The target is a TonB C-terminal domain-containing protein from Bacteroidales.

Target sequence: MVVEVLNVVEDNVNLEQQDILSSEDNLKSAQNLTYAPPVAIEEEEESEQQIFTVVEKMPEFPGGQAALLKFLATSIKYPVIAQENGIQGRVTVSFVVNKDGSVVDAEVVRGVDPSLDKEALRVVGIMPKWSPGEQRGKPVRVKYTVPVTFRLQ

Starting minibinder sequence: SEEEEEEELMFYYQAMAQAFEEKGLDIEEFRGMDPKEQREYLKKQFPDDPDLLDIFLEYLDMLEEQ

The predicted pose of the binder on its target:
């Protein structure tokens, strides 16, 4: 679409070609808050809202994967109702790690039981800030998925 | 399901591998130990983190139930 060409004109020559190949960054947000400087600034504003799923450097929980696993295991409070009914399983929770490392938009993408799902969301909701994911050396918003495991015994 | 178990096991493995790297431990050497040796090794190497130790011992238990 012509919108893609317009973004090429607005950007630094070398980076504009890559931005065009990433049509989502250009196509949906042709409108700008300020149109007078037509180039690179507008494309970075579009990238501010974009959520990635796979990036060159994935977001990292403070202390890494081991600390994340420890946090999940030690923060879970097994719902009494699920424990009494022998309900176990893995709740898969997705969330967004923002450019500043904050965790937002937590949602259950694969549930087991309402009580376990609620507890998994609570635990994700109390996470500290992460190290943000990076693409081309810049922090980006990344959708991250964790298994929150509920096991008896 | 098998996919969910594999994802969970991978999650534990990644955590263990990172903890080993941070302490300068050789995870391939660990993987070559028998199960009793592995448990004693973990207890020796992680004495100051009982929560993490318990998590890794549980991981070994899950592997043995396969």
């Amino acid at each position: 679409m012509v919108v893609e060409v317009l973004n090429v004109v607005e950007d630094n020559v070398n980076l504009e070609q890559q931005d065009i190949l990433s049509s989502e960054d250009n196509l949906k947000s042709a409108q700008n808050l300020t149109y007078a400087p037509p180039v690179a600034i507008e494309e970075e504003e579009e990238s501010e809202q974009q959520i990635f799923t796979v990036v060159e450097k994935m977001p990292e929980f403070p202390g890494g994967q081991a600390a994340l696993l420890k946090f999940l295991a030690t923060s879970i409070k097994y719902p009494v109702i699920a424990q009494e009914n022998g309900i176990q399983g893995r709740v898969t929770v997705s969330f967004v790690v923002n450019k500043d490392g904050s965790v937002v938009d937590a949602e259950v993408v694969r549930g087991v039981d309402p009580s376990l799902d609620k507890e998994a969301l609570r635990v994700v909701g109390i996470m500290p800030k992460w190290s943000p994911g990076e693409q081309r050396g810049k922090p980006v918003r990344v959708k991250y998925t964790v298994p929150v495991t509920f096991r008896l015994q | 399901s098998e996919e969910e178990e594999e994802e969970e096991l991978m999650f534990y493995y990644q955590a263990m591998a990172q903890a080993f790297e941070e302490k300068g431990l050789d995870i391939e050497e660990f993987r070559g130990m028998d199960p009793k040796e592995q448990r004693e090794y973990l207890k020796k190497q992680f004495p100051d983190d009982p929560d993490l130790l318990d998590i890794f011992l549980e991981y070994l238990d899950m592997l043995e139930e396969q």

Every structure and effect described here comes from computation rather than measurement.

The first candidate is E7->D, in the binder's first helix, where E7 forms a salt bridge with target R90. Is this substitution predicted to benefit engagement of the target?

Result: No, it is predicted to be inconsequential. The shorter D7 has no stable target contact, and binder F11 loses target L72. The bridge seems dispensable, and the starting design remains the running best.

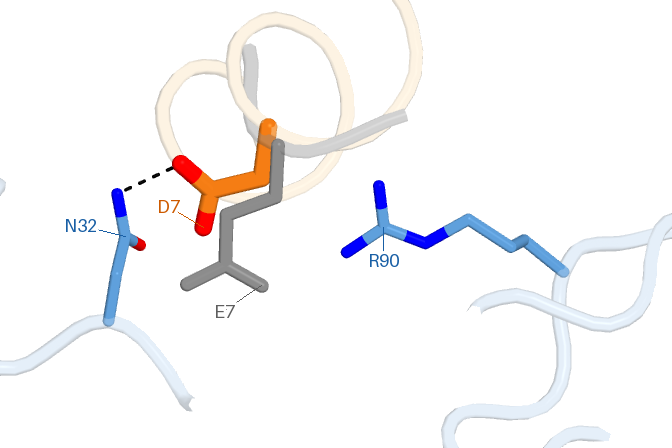
E7->D with target N32 and R90; in all close-ups the old side chain is gray, the new one orange and the target's residues blue. Dashes in these pictures mark polar contacts in a single prediction; the discussion ignores those that don't recur across predictions.

E7->R reverses the charge of the same partner of target R90. Should this candidate bind worse than the running best?

Result: No, it is expected to bind about the same, and E7 stays. R7 finds no lasting partner, and binder F11 again loses target L72. This design apparently does not depend on an acid here.

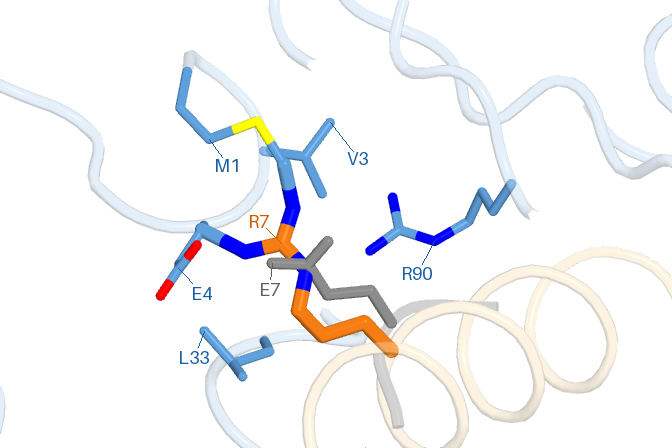
E7->R with target M1, V3, E4, L33 and R90.

Binder E8, also in the first helix, forms a salt bridge with target R90 and hydrogen-bonds to T149. Is the E8->H candidate predicted to be a stronger binder?

Result: Yes, stronger in the prediction, and it becomes the running best. H8 rests against target R90 and P147 and hydrogen-bonds to T92. Binder Y12 takes over the bond to target T149, while binder F11 trades target L72 for V146. A ring may suit these strands better than a carboxylate.

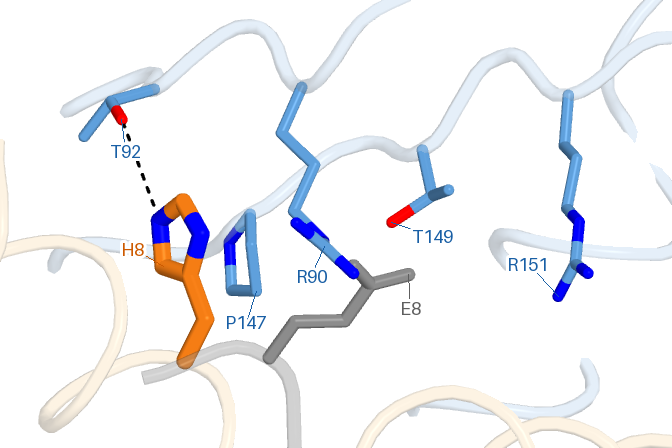
E8->H with target R90, T92, P147, T149 and R151.

Binder F11 lies between the target's helix and a strand, touching Q65, L68, L69, V146 and P147. Can F11->V be expected to help engagement?

Result: Yes, it is predicted to be beneficial and is carried forward. V11 keeps only target L69 and P147, but binder D61 gains a salt bridge with target R151, and binder M62 meets target R90. The smaller hydrophobic group may let the rest of the binder settle closer.

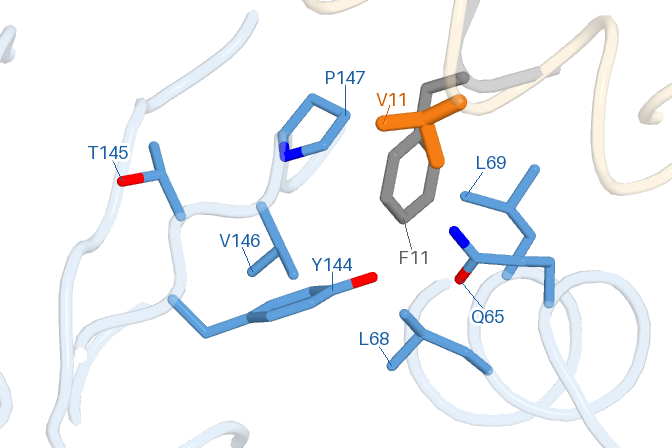
F11->V with target Q65, L68, L69 and Y144 through P147.

Binder Q18 hydrogen-bonds to the backbone of target G63, Q65 and A66, where a loop enters the helix. Would Q18->W be expected to bind worse than the running best?

Result: Yes, far worse in the model, so Q18 stays. No reliable bound arrangement emerges. A bulky indole probably cannot reproduce the amide's fit against that backbone.

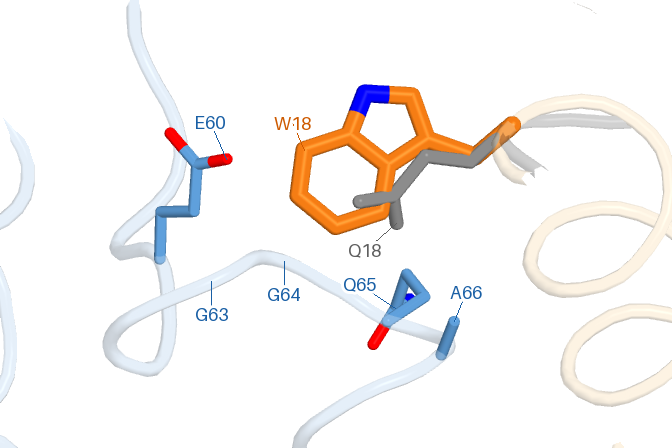
Q18->W with target E60 and G63 through A66.

In the binder's fourth helix, D51 lies against target K70 and T74. Does D51->Q give a stronger predicted binder?

Result: No, predicted binding is weaker, and D51 is retained. Q51 touches only T74, and binder I55 loses target A73. Removing a negative charge beside the lysine may be the cost.

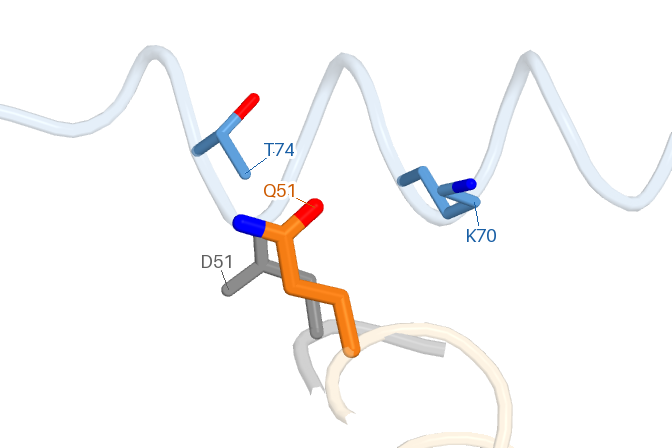
D51->Q with target K70 and T74.

D49, in a binder loop, makes a salt bridge with target K70. Is D49->V beneficial for modelled engagement?

Result: No, it is predicted to be highly detrimental and is dropped. The binder sits differently, with V49 against target A66. Valine cannot pair with lysine, which suggests that the bridge helps position the binder.

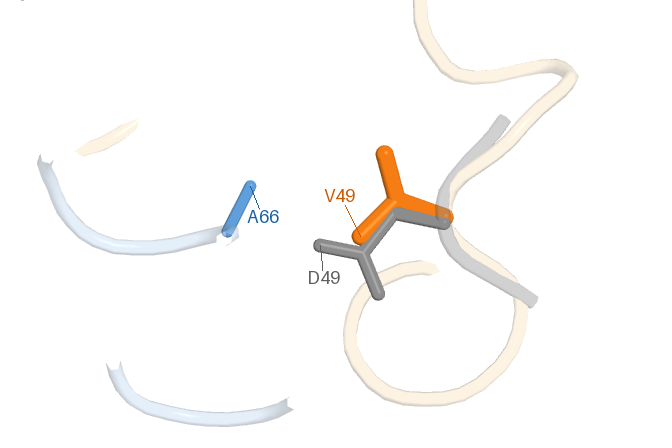
D49->V with target A66.

D49->Y puts an aromatic ring and a hydroxyl in place of that same partner of target K70. Should it bind worse than the running best?

Result: Yes, predicted binding is far worse, and the model finds no convincing placement. A neutral hydroxyl seems a poor replacement for the charge, so D49 stays.

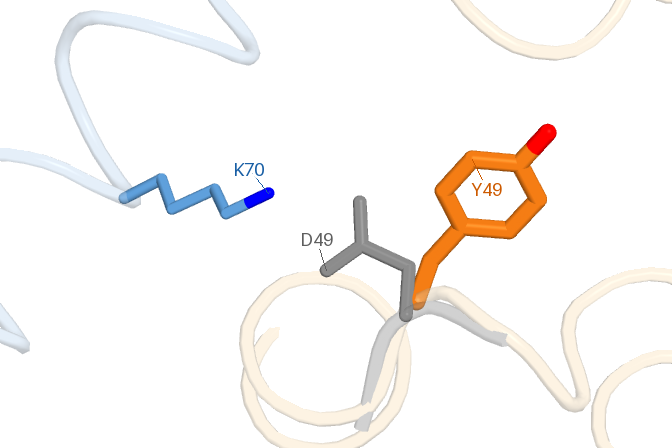
D49->Y with target K70.

Near the start of the first helix, binder E4 now hydrogen-bonds to target T92 and forms a salt bridge with R110. Is E4->Y expected to make a stronger binder?

Result: Yes, it is computed to be stronger and becomes the running best. Y4 spreads over target T92, V109, R110 and T145. Covering these side chains with a broad ring plausibly outweighs the lost polar interactions.

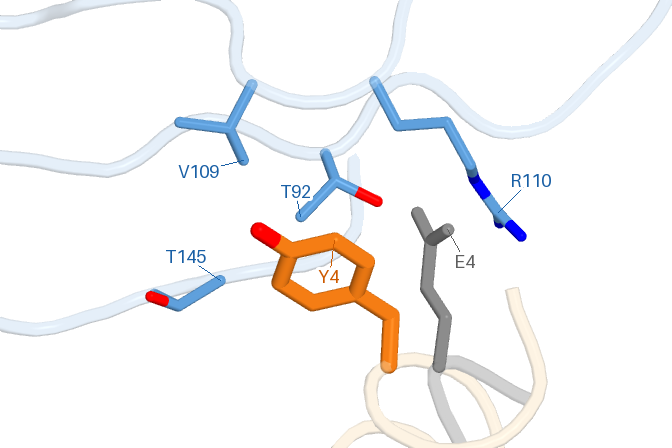
E4->Y with target T92, V109, R110 and T145.

Binder L52, in the fourth helix, only grazes target A66. Can L52->M be regarded as a predicted benefit?

Result: No, the computed effect is inconsequential, and L52 remains. The flexible M52 reaches both target A66 and K70, but that extra contact apparently adds little.

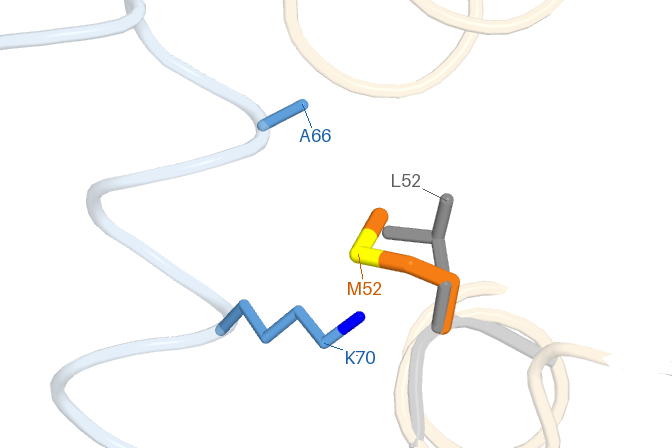
L52->M with target A66 and K70.

One turn along, binder I55 nestles against L69, K70 and A73 of the target's helix. Should the I55->Q candidate bind worse than the running best?

Result: Yes, it is expected to bind far worse and is set aside. No dependable complex is predicted. A polar amide is probably ill suited to a patch formed by leucine, alanine and the lysine's hydrocarbon stem.

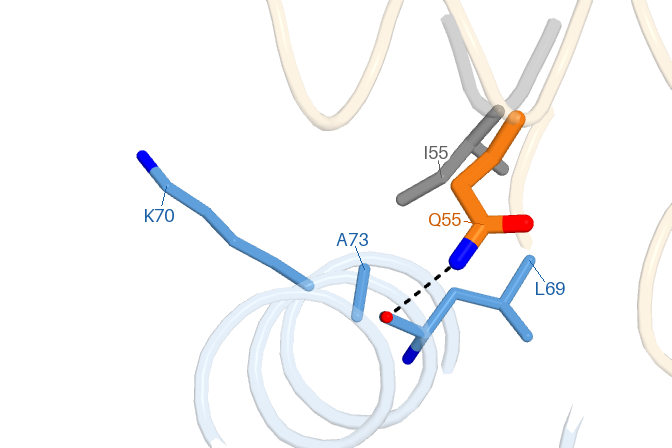
I55->Q with target L69, K70 and A73.

D49->L replaces the loop's salt bridge partner for target K70 with a hydrocarbon of similar shape. Is this a stronger binder in the model?

Result: No, it is predicted to be far weaker, with no well-defined position on the target. D49 stays. Valine, tyrosine and leucine differ in shape but all lack its charge, making that the likely common cause.

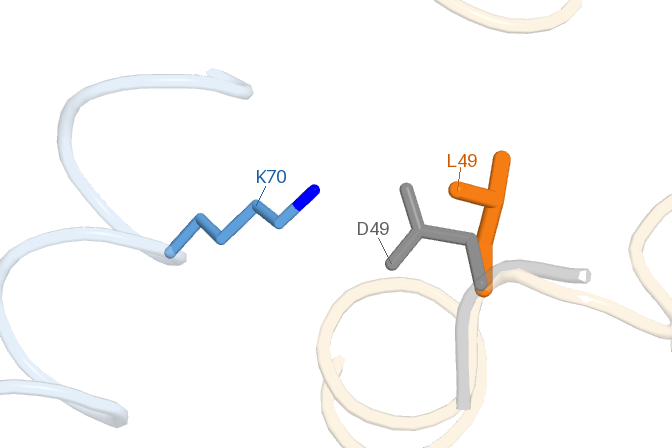
D49->L with target K70.

At the binder's N-terminus, S1 just brushes target R110. Is S1->G predicted to aid engagement?

Result: No, it is inconsequential in the prediction, so S1 is kept. G1 makes the same marginal contact, suggesting that the serine side chain contributes little.

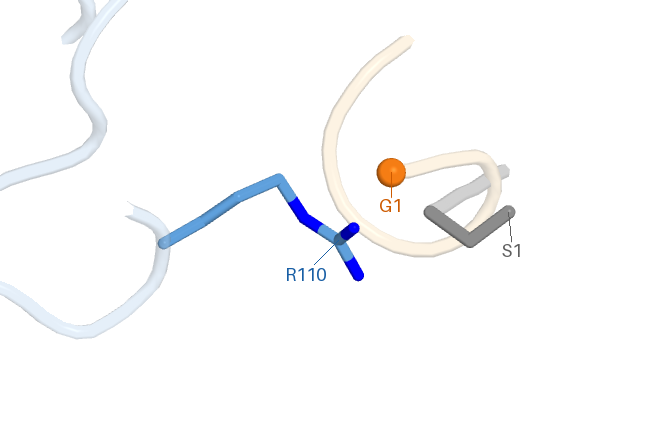
S1->G with target R110.

Binder D54, in the fourth helix, has no consistent target contact. Would D54->H be expected to bind worse than the running best?

Result: Yes, predicted binding is worse, and D54 stays. H54 has no stable partner either. Binder D61 loses its salt bridge with target R151, while binder E5 gains one with target R90. The effect may be indirect, and these contacts do not settle its cause.

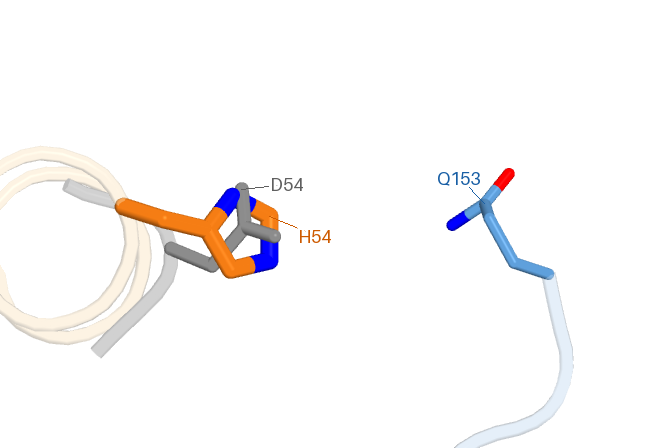
D54->H with target Q153.

In the same helix, binder E58 forms a salt bridge with target R90, hydrogen-bonds to T149 and lies against R151. Is E58->K a stronger predicted binder?

Result: No, it is computed to be far weaker, without a trustworthy bound arrangement. Lysine removes the bridge and would bring a positive charge near two arginines, probably causing repulsion. E58 is retained.

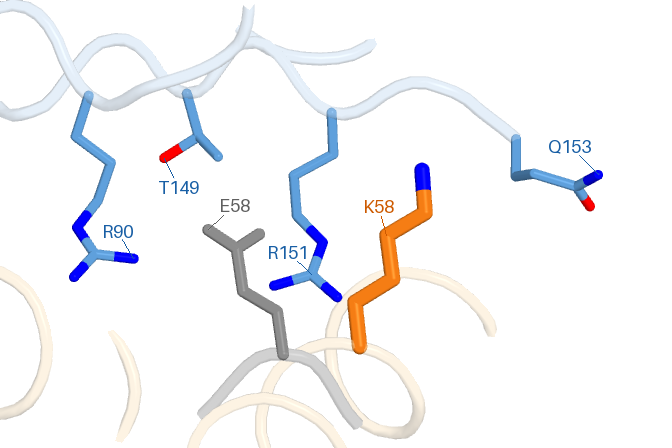
E58->K with target R90, T149, R151 and Q153.

In the running best, binder E7 now makes only glancing contact with target T145. Can E7->K be expected to benefit engagement?

Result: No, it is predicted to be strongly detrimental and is discarded. The binder shifts, K7 has no regular partner, and binder Q14 no longer packs against target Q65. Arginine was tolerated here in the starting design, so positive charge alone is an insufficient explanation, and the contacts leave the cause unclear.

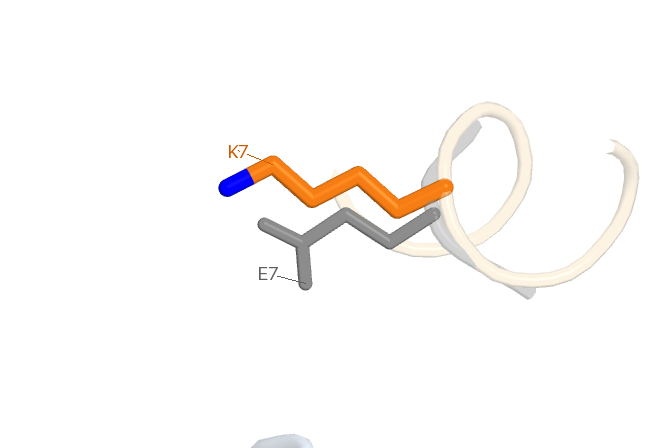
E7->K, with no target residue near enough to be drawn.

Q18->N shortens the binder amide that hydrogen-bonds to the backbone of target G63, Q65 and A66. Should this candidate bind worse than the running best?

Result: Yes, far worse by prediction, so Q18 stays. The binder shifts, and N18 scarcely reaches target Q65. Together with the tryptophan result, this suggests a need for both the amide and glutamine's length.

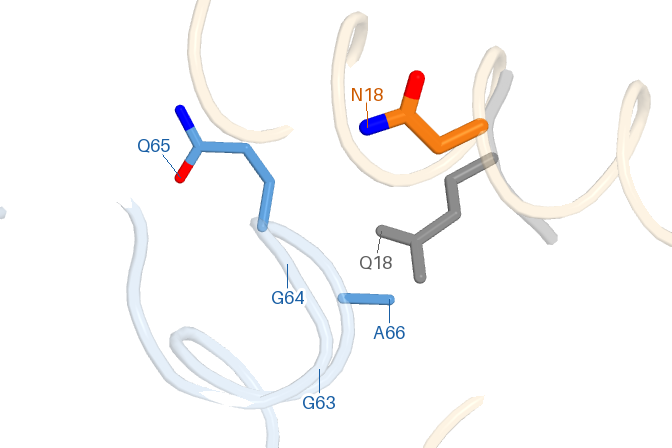
Q18->N with target G63 through A66.

Binder H8 touches target R90, T92 and P147, with a hydrogen bond to T92. Is H8->L predicted to be a stronger binder?

Result: Yes, far stronger in the model, and it is adopted. L8 fits against target T92, T145, V146 and P147. Binder V11 gains target Y144, and binder Y12 exchanges its hydrogen bond to target T149 for packing against P147. The progression from glutamate through histidine to leucine suggests that this strand surface prefers nonpolar cover.

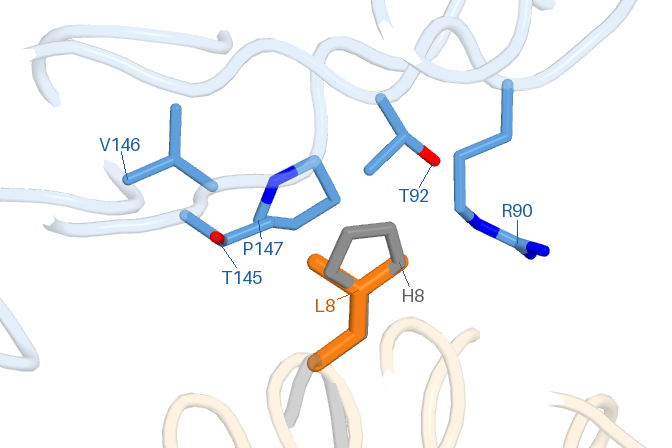
H8->L with target R90, T92, T145, V146 and P147.

The best design overall carries E4->Y, E8->L and F11->V. It is predicted to bind far better than the starting design, with a confidently modelled interface.

Final sequence: SEEYEEELLMVYYQAMAQAFEEKGLDIEEFRGMDPKEQREYLKKQFPDDPDLLDIFLEYLDMLEEQ

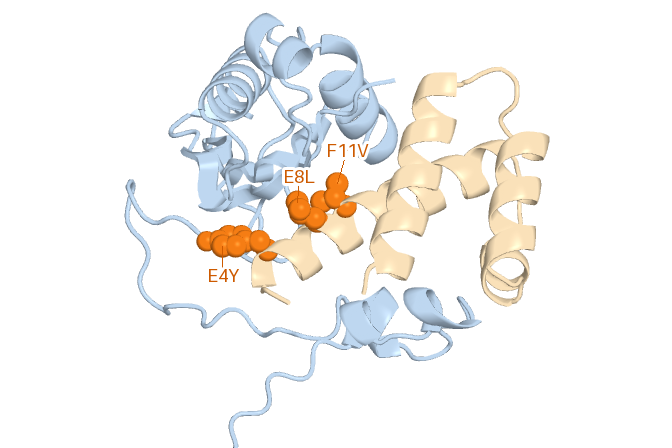
The final complex, with the target pale blue, the binder pale orange and the side chains that differ from the start as orange spheres.

Against this target, the predictions favor hydrophobic side chains along the binder's first helix: tyrosine at 4 beside target V109, leucine at 8 over target T92 and T145 through P147, and a compact valine at 11 against target L69 and Y144. They also favor isoleucine at binder position 55, covering target L69 and K70.

Around that core, the predictions favor specific polar partners: binder Q18 for the target backbone at G63, Q65 and A66, binder D49 for target K70, and binder E58 for target R90 and T149. The binder's aspartates at 51 and 54 also appear worth keeping, while the substitutions tried at 1 and 52 matter little. The modelled changes to avoid are a shorter or bulkier residue at 18, an uncharged one at 49, a polar one at 55, and lysine at 58 or 7.